Shaping an antibody against a clostridial WXG100 protein

The starting design is an antibody Fv that sits against a helical surface of its target, a WXG100 family type VII secretion protein from Clostridia.

Target sequence: MAIKSSPEVVRDMKSTIQKTVTSIQGIQQNVKGAMRSGASWNDAHGMQYQALMKRIAQLTQSPMATLIAAGPKLERLATALDRYGKVKF

Starting design: VH: QVQLRESGPGLVKPSQTLSLTCTVSGDSVTSPRYIWNWIRQRPGRGLEWIGYIFHNGYAVYNPSLRSRIAISLETAKNQLSLRLSSVSAADTAIYYCARERYVRIGGGRYDYFDFWGQGTLVTVSS VL: DIQMTQSPSSLSASVGDRVTITCRASHNVISYLNWYQQKPGKAPKLLIYAASRLHSGVPSRFSGSGSRTDFTLTISSLQPEDFAAYYCQQNFPLTTTFGQGTRLEIK

The two are predicted to dock like this:
Amino acid sequence: MAIKSSPEVVRDMKSTIQKTVTSIQGIQQNVKGAMRSGASWNDAHGMQYQALMKRIAQLTQSPMATLIAAGPKLERLATALDRYGKVKF
Amino acid sequence: QVQLRESGPGLVKPSQTLSLTCTVSGDSVTSPRYIWNWIRQRPGRGLEWIGYIFHNGYAVYNPSLRSRIAISLETAKNQLSLRLSSVSAADTAIYYCARERYVRIGGGRYDYFDFWGQGTLVTVSS
Amino acid sequence: DIQMTQSPSSLSASVGDRVTITCRASHNVISYLNWYQQKPGKAPKLLIYAASRLHSGVPSRFSGSGSRTDFTLTISSLQPEDFAAYYCQQNFPLTTTFGQGTRLEIK
């Protein structure tokens, strides 16, 4: 089995990160909806649920920013590696 | 029928805190239906989102400004507020508040800003 | 931090022309994309939401299309009152980013 080339490995990581971003976006979308719609559930469990939704919203923001920023950087690296592989001696 | 009006000082000195209020009439800032936003527009520049606040007091901020922003609700006055600390000339802008609402299309919720205040100019200068 | 890039930054066109403005997202925003119009000295006004849905009261000459990363606002027959700046906005899912804007000038 052949080992994948360096540009291919970098683009595989970029793809994995893009899929992860999509999954986190799904969580954030549901959390935004839950935070908006929870007013009628106002007992102790409803308050715990809202606190958890707040926490999830807070915790997902920083990883999301980092993961989104990584994609373009990985593409620039993969493109540079493509050009390096085309240089002949 | 909903109306939003921004108010605050027109002039703020560098390094001070910019404080604005947005007074809402025709609706309640505690309605779970809406999210309340601050947006600004620097001279000759495009729109820049600052942040928003939910009816329950949880705020989400533009990451580039997050360390300097505080948005809060004053429910007794039906107002939202913006505080922006450590201002410089780069914070000179027209500041808008806006109501965010959603519609459901299929299983999705699609948010947009349906009502905006008139805007208030804040100048940061010595 | 999803970046939104609008093109062109400015354009001039004649009354009656078909005008297109594009908006590209740095990451998939599905159809969570809105278009706003801003006339000089005024607050922005919603035109299109959910990429393609016309807001109530907006003339039918405005239309939106696209999904995922590439979006277009079209004015099918330009009118004098369409002289304005236009902004796309993504809000998927927690934060909002505006495009840098497109200034439309009437020849």
């Amino acid at each position: 089995m052949a080992i994948k080339s360096s540009p291919e490995v970098v683009r595989d990581m970029k793809s994995t990160i893009q899929k992860t971003v999509t999954s986190i976006q799904g969580i954030q979308q549901n959390v935004k909806g839950a935070m908006r719609s929870g007013a009628s559930w106002n007992d102790a469990h409803g308050m715990q649920y809202q606190a958890l939704m707040k926490r999830i919203a807070q915790l997902t923001q920083s990883p999301m920013a980092t993961l989104i920023a990584a994609g373009p950087k990985l593409e620039r690296l993969a493109t540079a590696l493509d050009r390096y592989g085309k240089v002949k001696f | 029928q909903v109306q939003l009006r921004e108010s605050g000082p027109g002039l703020v000195k560098p390094s001070q805190t910019l404080s604005l209020t947005c007074t809402v009439s025709g609706d309640s800032v505690t309605s779970p239906r809406y999210i309340w936003n601050w947006i600004r527009q620097r001279p000759g520049r495009g729109l820049e989102w600052i942040g928003y606040i939910f009816h329950n007091g949880y705020a989400v901020y533009n990451p580039s400004l997050r360390s300097r922003i505080a948005i809060s609700l004053e429910t007794a006055k039906n107002q939202l507020s913006l505080r922006l600390s450590s201002v410089s000339a780069a914070d000179t802008a027209i500041y808008y508040c806006a109501r965010e609402r959603y519609v459901r299309i299929g299983g999705g919720r699609y948010d947009y800003f349906d009502f905006w205040g008139q805007g208030t100019l804040v100048t940061v200068s010595s | 931090d999803i970046q939104m890039t609008q093109s062109p930054s400015s354009l001039s066109a004649s009354v009656g022309d078909r005008v297109t403005i594009t908006c590209r997202a740095s990451h998939n925003v599905i159809s969570y994309l809105n278009w706003y119009q801003q006339k000089p000295g005024k607050a922005p006004k919603l035109l299109i939401y959910a990429a393609s849905r016309l807001h109530s009261g907006v003339p039918s000459r405005f239309s939106g299309s696209g999904s995922r990363t590439d979006f277009t606002l079209t004015i099918s027959s330009l009118q004098p009152e369409d002289f304005a700046a236009y902004y796309c906005q993504q809000n998927f899912p927690l934060t909002t980013t505006f495009g840098q804007g497109t200034r439309l000038e009437i020849k």

Residues are numbered sequentially along each chain, and binder residues are marked VH or VL. Every structure and outcome here is computed, so any statement about binding is a prediction and not a measurement.

In VH, CDR-H3 places E100 and D111 against the target's positive charges: both form salt bridges with K32, and D111 also pairs with R36. CDR-H1 rests on target R36 and A39, while CDR-H2 covers M35 and extends toward K54 and Q61. VL lies mostly along the target's glutamines Q25, Q28 and Q29. This design is our first lead, and each new one is built from, and compared with, the current lead.

Problem: What does VL N91Y do in CDR-L3?

Solution: The swap is predicted to be harmful. The asparagine only grazes target K32, and with tyrosine the complex has no reliable modelled arrangement. The ring may be too bulky, but there are no contacts to confirm that. The lead keeps N91.

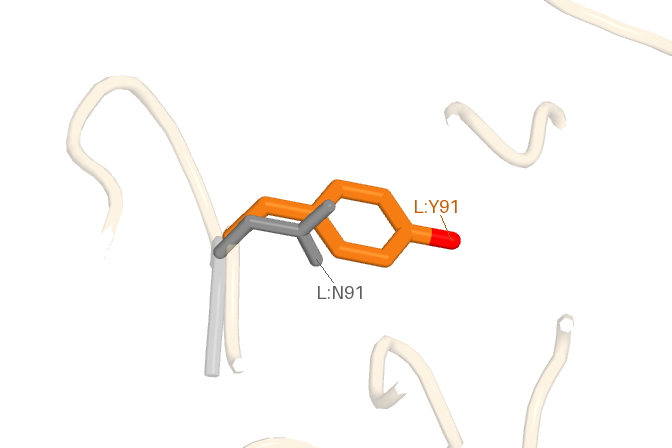
VL N91Y, with the old side chain in gray and the new one in orange; target residues, blue in these close-ups, are too distant to be drawn here. Here and below, any dashes link polar atoms that lie close in one sampled model; the text follows the consensus of the predictions, so the two can differ.

Problem: How does VH Y102G fare in CDR-H3?

Solution: It is predicted to be harmless. The tyrosine lies against target R36, which glycine hardly reaches, and VH R109 now comes close to that like-charged arginine. The ring's contact appears dispensable, but removing it brings no gain, so the lead stands.

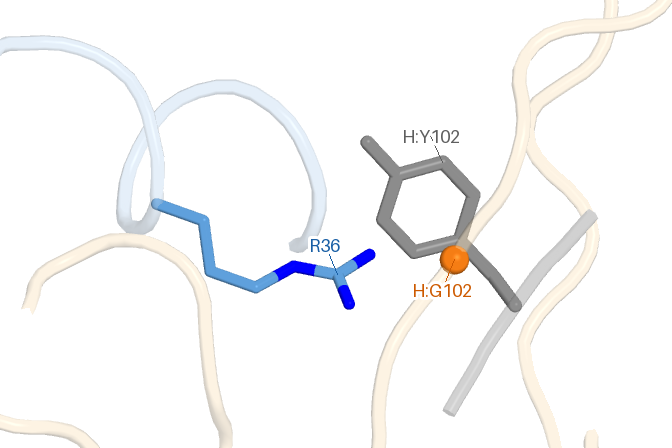
VH Y102G beside target R36.

Problem: What happens with VH Y52V in CDR-H2?

Solution: This swap is also predicted to be harmless. Tyrosine brushes target K32, while valine makes no lasting contact. Elsewhere, VL F92 trades target Q29 for M64 and I68, VL L94 leaves K32, and VH H55 picks up A39. These shifts may offset each other, and the lead is unchanged.

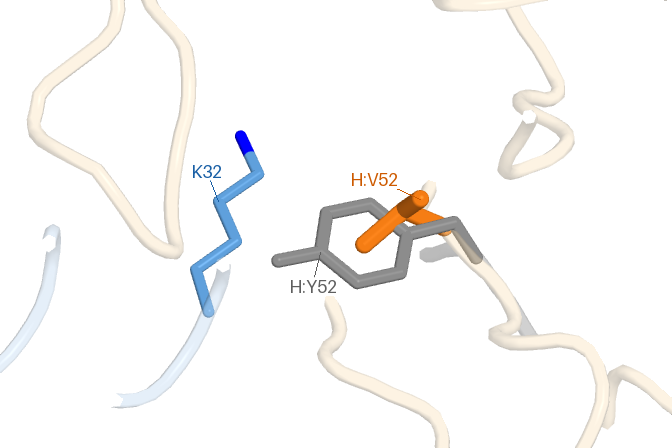
VH Y52V near target K32.

Problem: What comes of pairing VH P32R with VL Y32S?

Solution: Together these CDR-H1 and CDR-L1 swaps are predicted to be neutral. The arginine rests on target A39 as the proline did, while the serine gives up the tyrosine's contact with Q29. VH H55 gains a hydrogen bond to the target's R36 backbone, and VH Y58 loses its bond to Q61. Neither swap is kept.

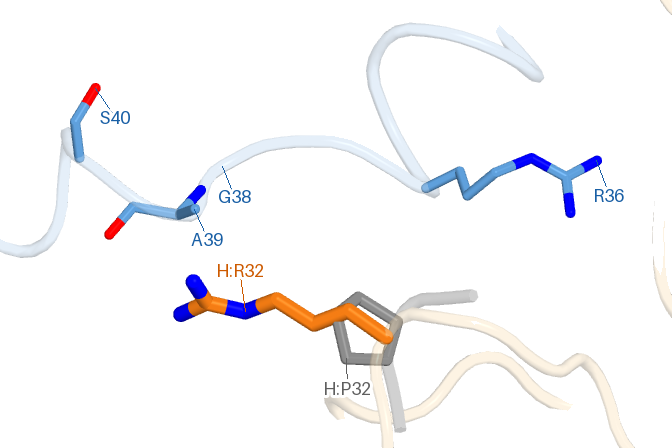
VH P32R with target R36, G38, A39 and S40.

Problem: How does CDR-L3 respond to VL F92T?

Solution: The change is predicted to be harmful. Phenylalanine lies across target Q25 and Q29, and the small, polar threonine only skims them. Glutamine is polar at its tip but has a carbon stem to pack against, so the loss of nonpolar cover is a likely cause. F92 stays.

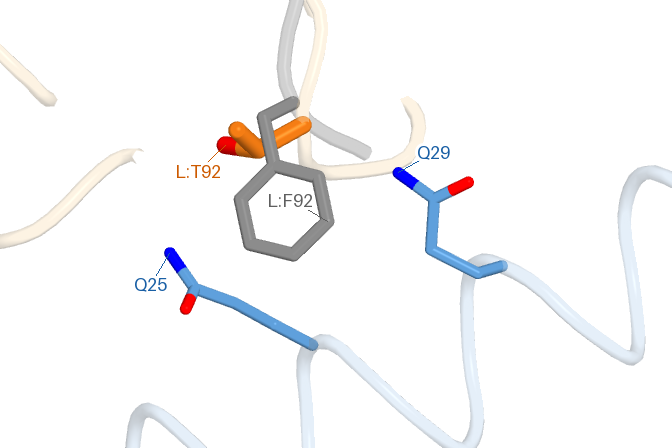
VL F92T with target Q25 and Q29.

Problem: What is the effect of VL H27I in CDR-L1?

Solution: It is predicted to be harmless. Histidine sits at the fringe of target V21 and Q25, whereas isoleucine meets I68, a natural hydrophobic partner. VH H55 gains a bond to the target's R36 backbone, but VH Y58 loses A57, Q58 and Q61, perhaps cancelling any benefit. The lead holds.

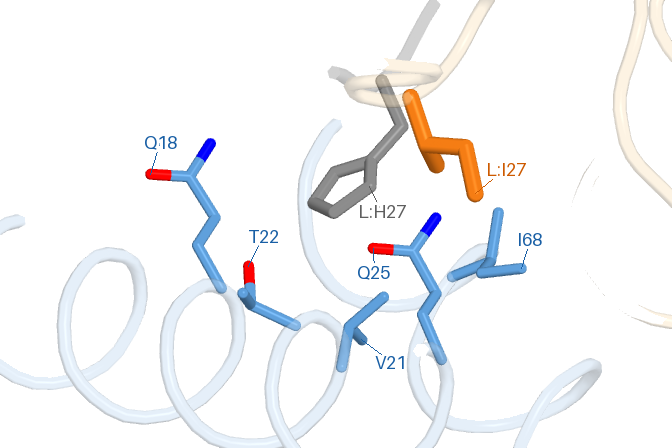
VL H27I among target Q18, V21, T22, Q25 and I68.

Problem: Does VH V60L in CDR-H2 change anything?

Solution: The swap is predicted to be neutral and is not kept. Valine grazes target Q61, and the longer leucine adds only a faint touch on M35. VH Y58 loses target A57 and Q61, while VH H55 bonds to the R36 backbone. The extra carbon seems to find little to grip.

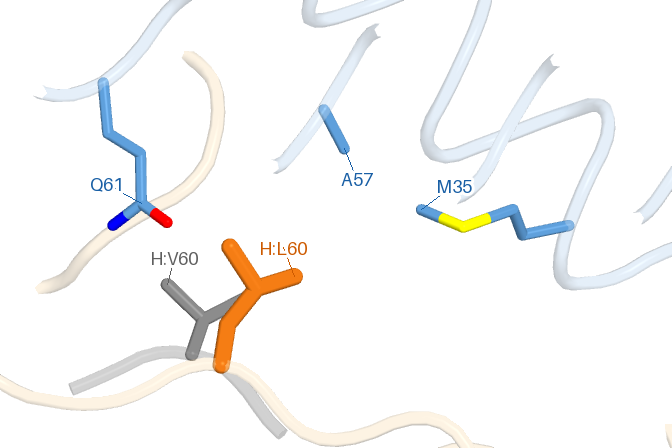
VH V60L near target M35, A57 and Q61.

Problem: What does VH N56D do in the same loop?

Solution: It is predicted to be helpful, and this design becomes the current lead. Asparagine has only glancing contact with target M35, Q50 and K54. Aspartate is nearly the same shape but negatively charged, and it forms a salt bridge with K54. That pairing apparently outweighs VH Y58's lost contacts with the side chains of target A57, Q58 and Q61.

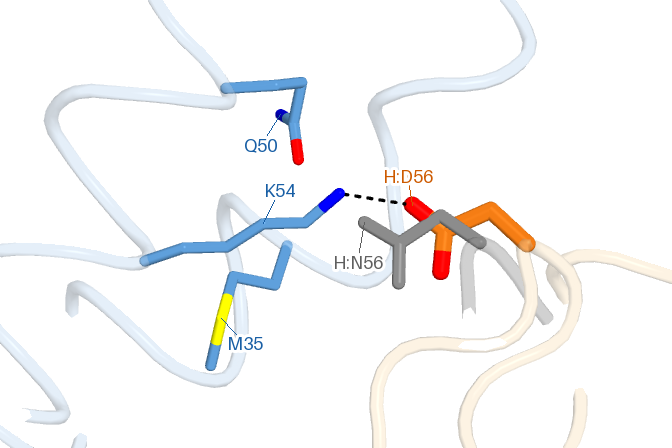
VH N56D with target M35, Q50 and K54.

Problem: How does VL L94E fare in CDR-L3?

Solution: This one is predicted to be very harmful. Leucine nestles among target Q28, K32, A57 and Q61, but glutamate keeps only Q28 and forms no salt bridge with the lysine. The site probably needs a nonpolar filler, since a charge pays to shed its water and finds no partner here. L94 remains.

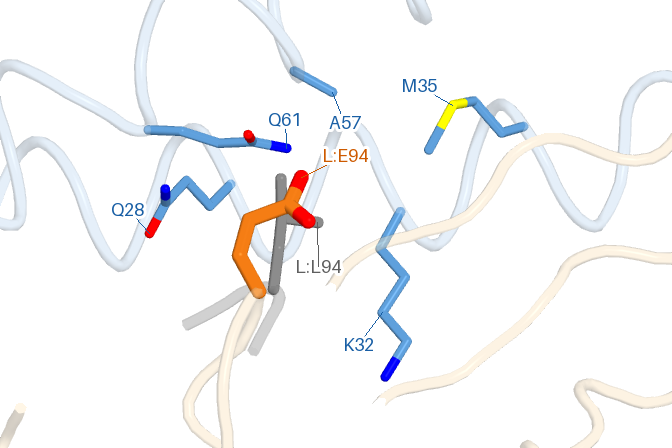
VL L94E among target Q28, K32, M35, A57 and Q61.

Problem: What follows from VH F54L in CDR-H2?

Solution: The swap is predicted to be harmless. In the current lead the ring covers target K32, M35 and R36, while leucine retains only M35. VH E100 also loses a salt bridge with target R36, and VL L94 slips off K32. Hydrophobic contact with the methionine may be what counts most. The lead keeps F54.

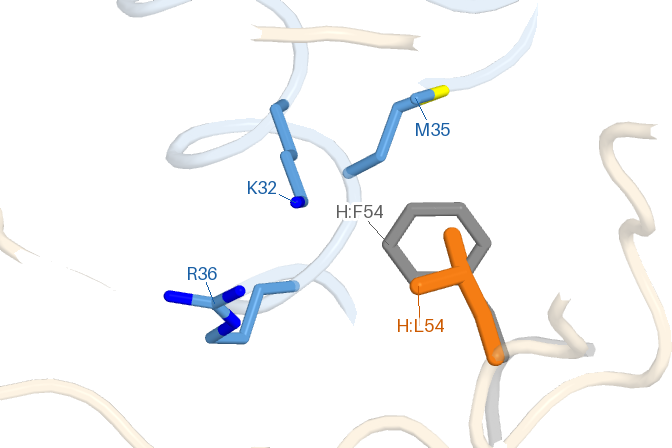
VH F54L against target K32, M35 and R36.

Problem: What happens when VH I35L and VH V60I are made together?

Solution: The pair is predicted to be helpful, and both swaps join VH N56D in the current lead. In CDR-H1, leucine leans on target R36 just as isoleucine did. In CDR-H2, isoleucine grazes Q61 just as valine did. The contacts do not explain the gain, and neither swap can be credited alone.

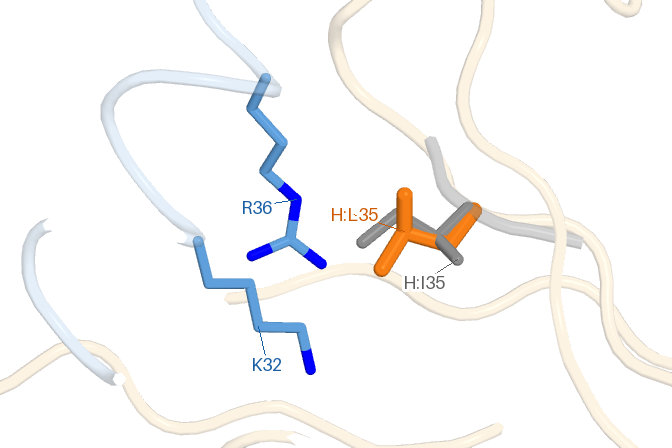
VH I35L beside target K32 and R36.

Problem: How about VH L35D combined with VH F54L?

Solution: The combination is predicted to be harmful and is dropped. Aspartate replaces the leucine's packing on target R36 with salt bridges to K32 and R36, while VH L54 again holds only M35. Farther off, VL I2 loses target I68 and VL H27 loses Q18.

F54L was tolerated in an earlier lead, which casts suspicion on the aspartate, although the swaps may be acting jointly. With VH E100 and D111 already serving these positive charges, another acid may be worth less than the packing it replaces.

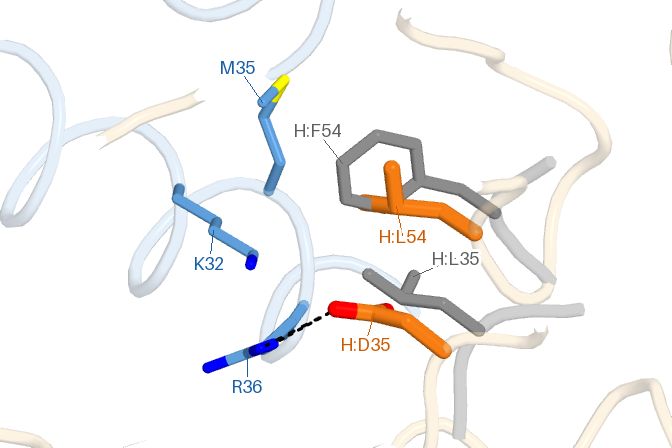
VH F54L and VH L35D with target K32, M35 and R36.

Problem: What does VH Y58D do in CDR-H2?

Solution: It is predicted to be strongly harmful, so Y58 stays. Tyrosine packs against target M35 and K54. Aspartate stays on K54 and forms a salt bridge with it, but abandons M35. VH H55 also loses target R36, VL H27 loses Q18, and VL L94 loses Q61. Since VH D56 already pairs with the lysine, another acid probably cannot repay the loss of the ring.

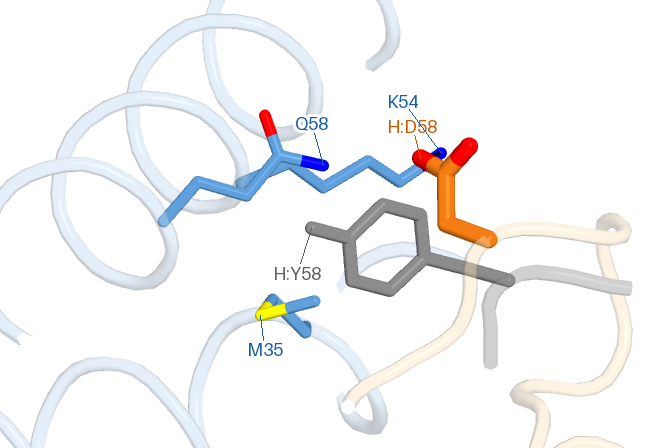
VH Y58D with target M35, K54 and Q58.

Problem: How does CDR-L3 take VL P93Q?

Solution: The swap is predicted to be helpful and enters the current lead. Proline rests on target Q25, Q28 and Q29, with a backbone hydrogen bond to K32. Glutamine instead hydrogen-bonds to Q25, and its neighbors gain bonds through their backbones: VL N91 and F92 to target Q29, and VL L94 to Q28.

Removing proline's rigid ring may let the loop settle against the glutamines, whose amides can both donate and accept hydrogen bonds. The gain comes despite losses in CDR-H3, where VH E100 parts from target R36, D111 from K32, and R109 from Q29.

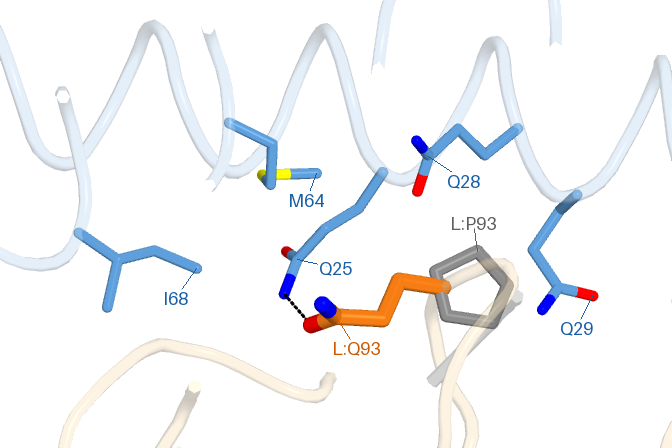
VL P93Q with target Q25, Q28, Q29, M64 and I68.

Problem: What is the effect of VH G108V in CDR-H3?

Solution: The result is predicted to be neutral. Neither glycine nor valine stays in contact with the target, which probably explains the tolerance. VH D111 regains its salt bridge with target K32, with no clear benefit, and the lead is unchanged.

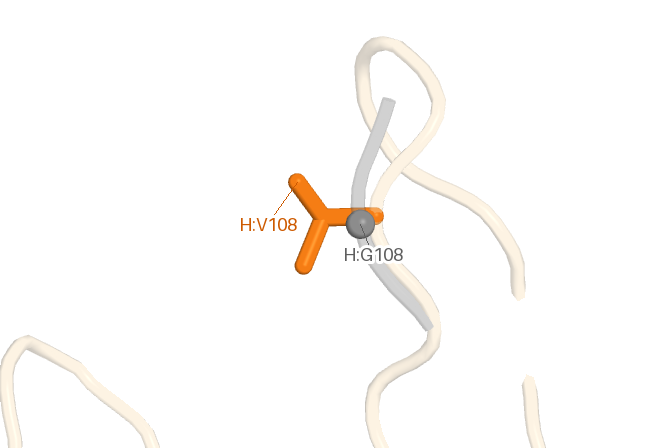
VH G108V, with no target residue near enough to draw.

Problem: What happens with VL F92I in CDR-L3?

Solution: It is predicted to be harmless, though it does not displace the lead. Isoleucine gives up the ring's packing on target Q29 but keeps Q25 and the backbone bond to Q29. VL Q93 adds packing on target Q25 and M64, and VH D111 recovers K32. Set beside the threonine result in an earlier lead, this suggests that hydrophobic bulk matters more here than aromaticity.

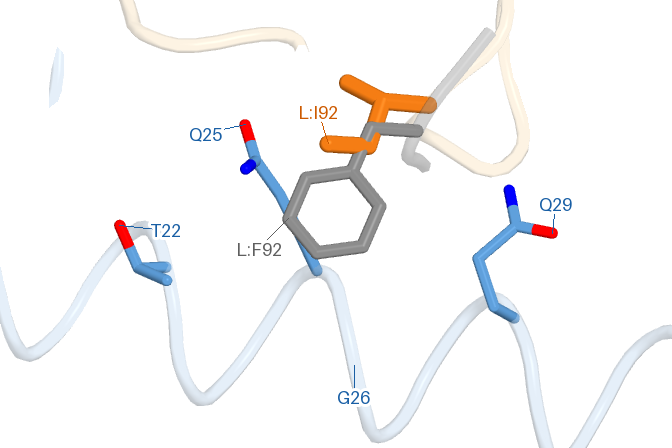
VL F92I with target T22, Q25, G26 and Q29.

Problem: How does VL Y32H fare in CDR-L1?

Solution: This swap is predicted to be harmless and is not kept. Tyrosine rests on target Q29, which the smaller histidine only brushes. Hydrogen bonds reshuffle: the VL N28 and F92 backbones gain target Q25, while VL F92 loses its bond to Q29 and VL Q93 its bond to Q25. As the earlier serine suggested, the tyrosine looks optional.

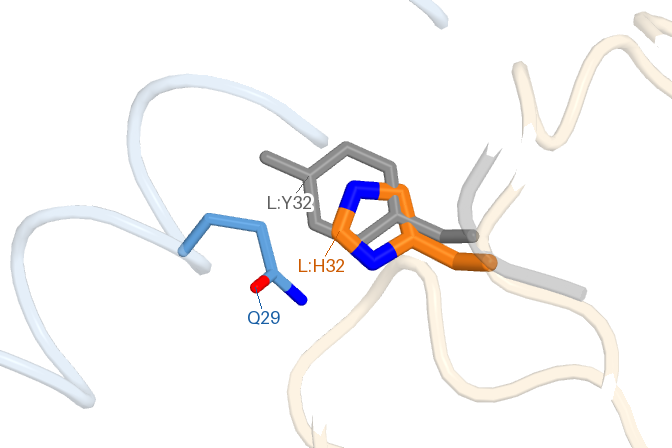
VL Y32H beside target Q29.

The best design overall carries VH I35L, VH N56D, VH V60I and VL P93Q. It is predicted to bind far better than the start, with moderate confidence in the modelled interface.

Final design: VH: QVQLRESGPGLVKPSQTLSLTCTVSGDSVTSPRYLWNWIRQRPGRGLEWIGYIFHDGYAIYNPSLRSRIAISLETAKNQLSLRLSSVSAADTAIYYCARERYVRIGGGRYDYFDFWGQGTLVTVSS VL: DIQMTQSPSSLSASVGDRVTITCRASHNVISYLNWYQQKPGKAPKLLIYAASRLHSGVPSRFSGSGSRTDFTLTISSLQPEDFAAYYCQQNFQLTTTFGQGTRLEIK

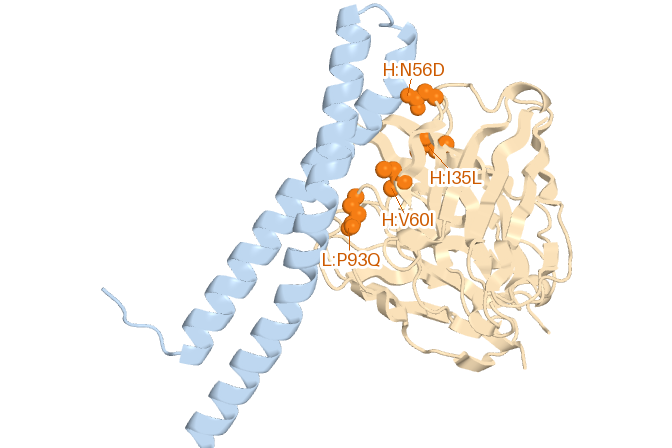
The final complex, with the target in pale blue, the binder in pale orange and the side chains that differ from the start as orange spheres.

For this target, the predictions favor nonpolar packing supported by well-placed polar partners. The clearest anchors are VH Y58, whose ring covers target M35 and K54, and VL L94, which fills the space among Q28, K32, A57 and Q61. Sizeable hydrophobic side chains also suit VH 54, on target M35, and VL 92, on Q25. An aspartate at VH 56 is favored opposite target K54, and a glutamine at VL 93 goes with a network of hydrogen bonds to Q25, Q28 and Q29. VH L35 and I60 are favored as a pair. VH E100 and D111 supply the acids for target K32 and R36, though neither was varied.

The predictions argue against acids at VH 58 or VL 94, a small polar residue at VL 92, tyrosine at VL 91, and aspartate at VH 35 alongside leucine at VH 54. The target's positive charges invite salt bridges, but the predicted gain comes where an acid replaces a loose contact and leaves the nonpolar anchors in place.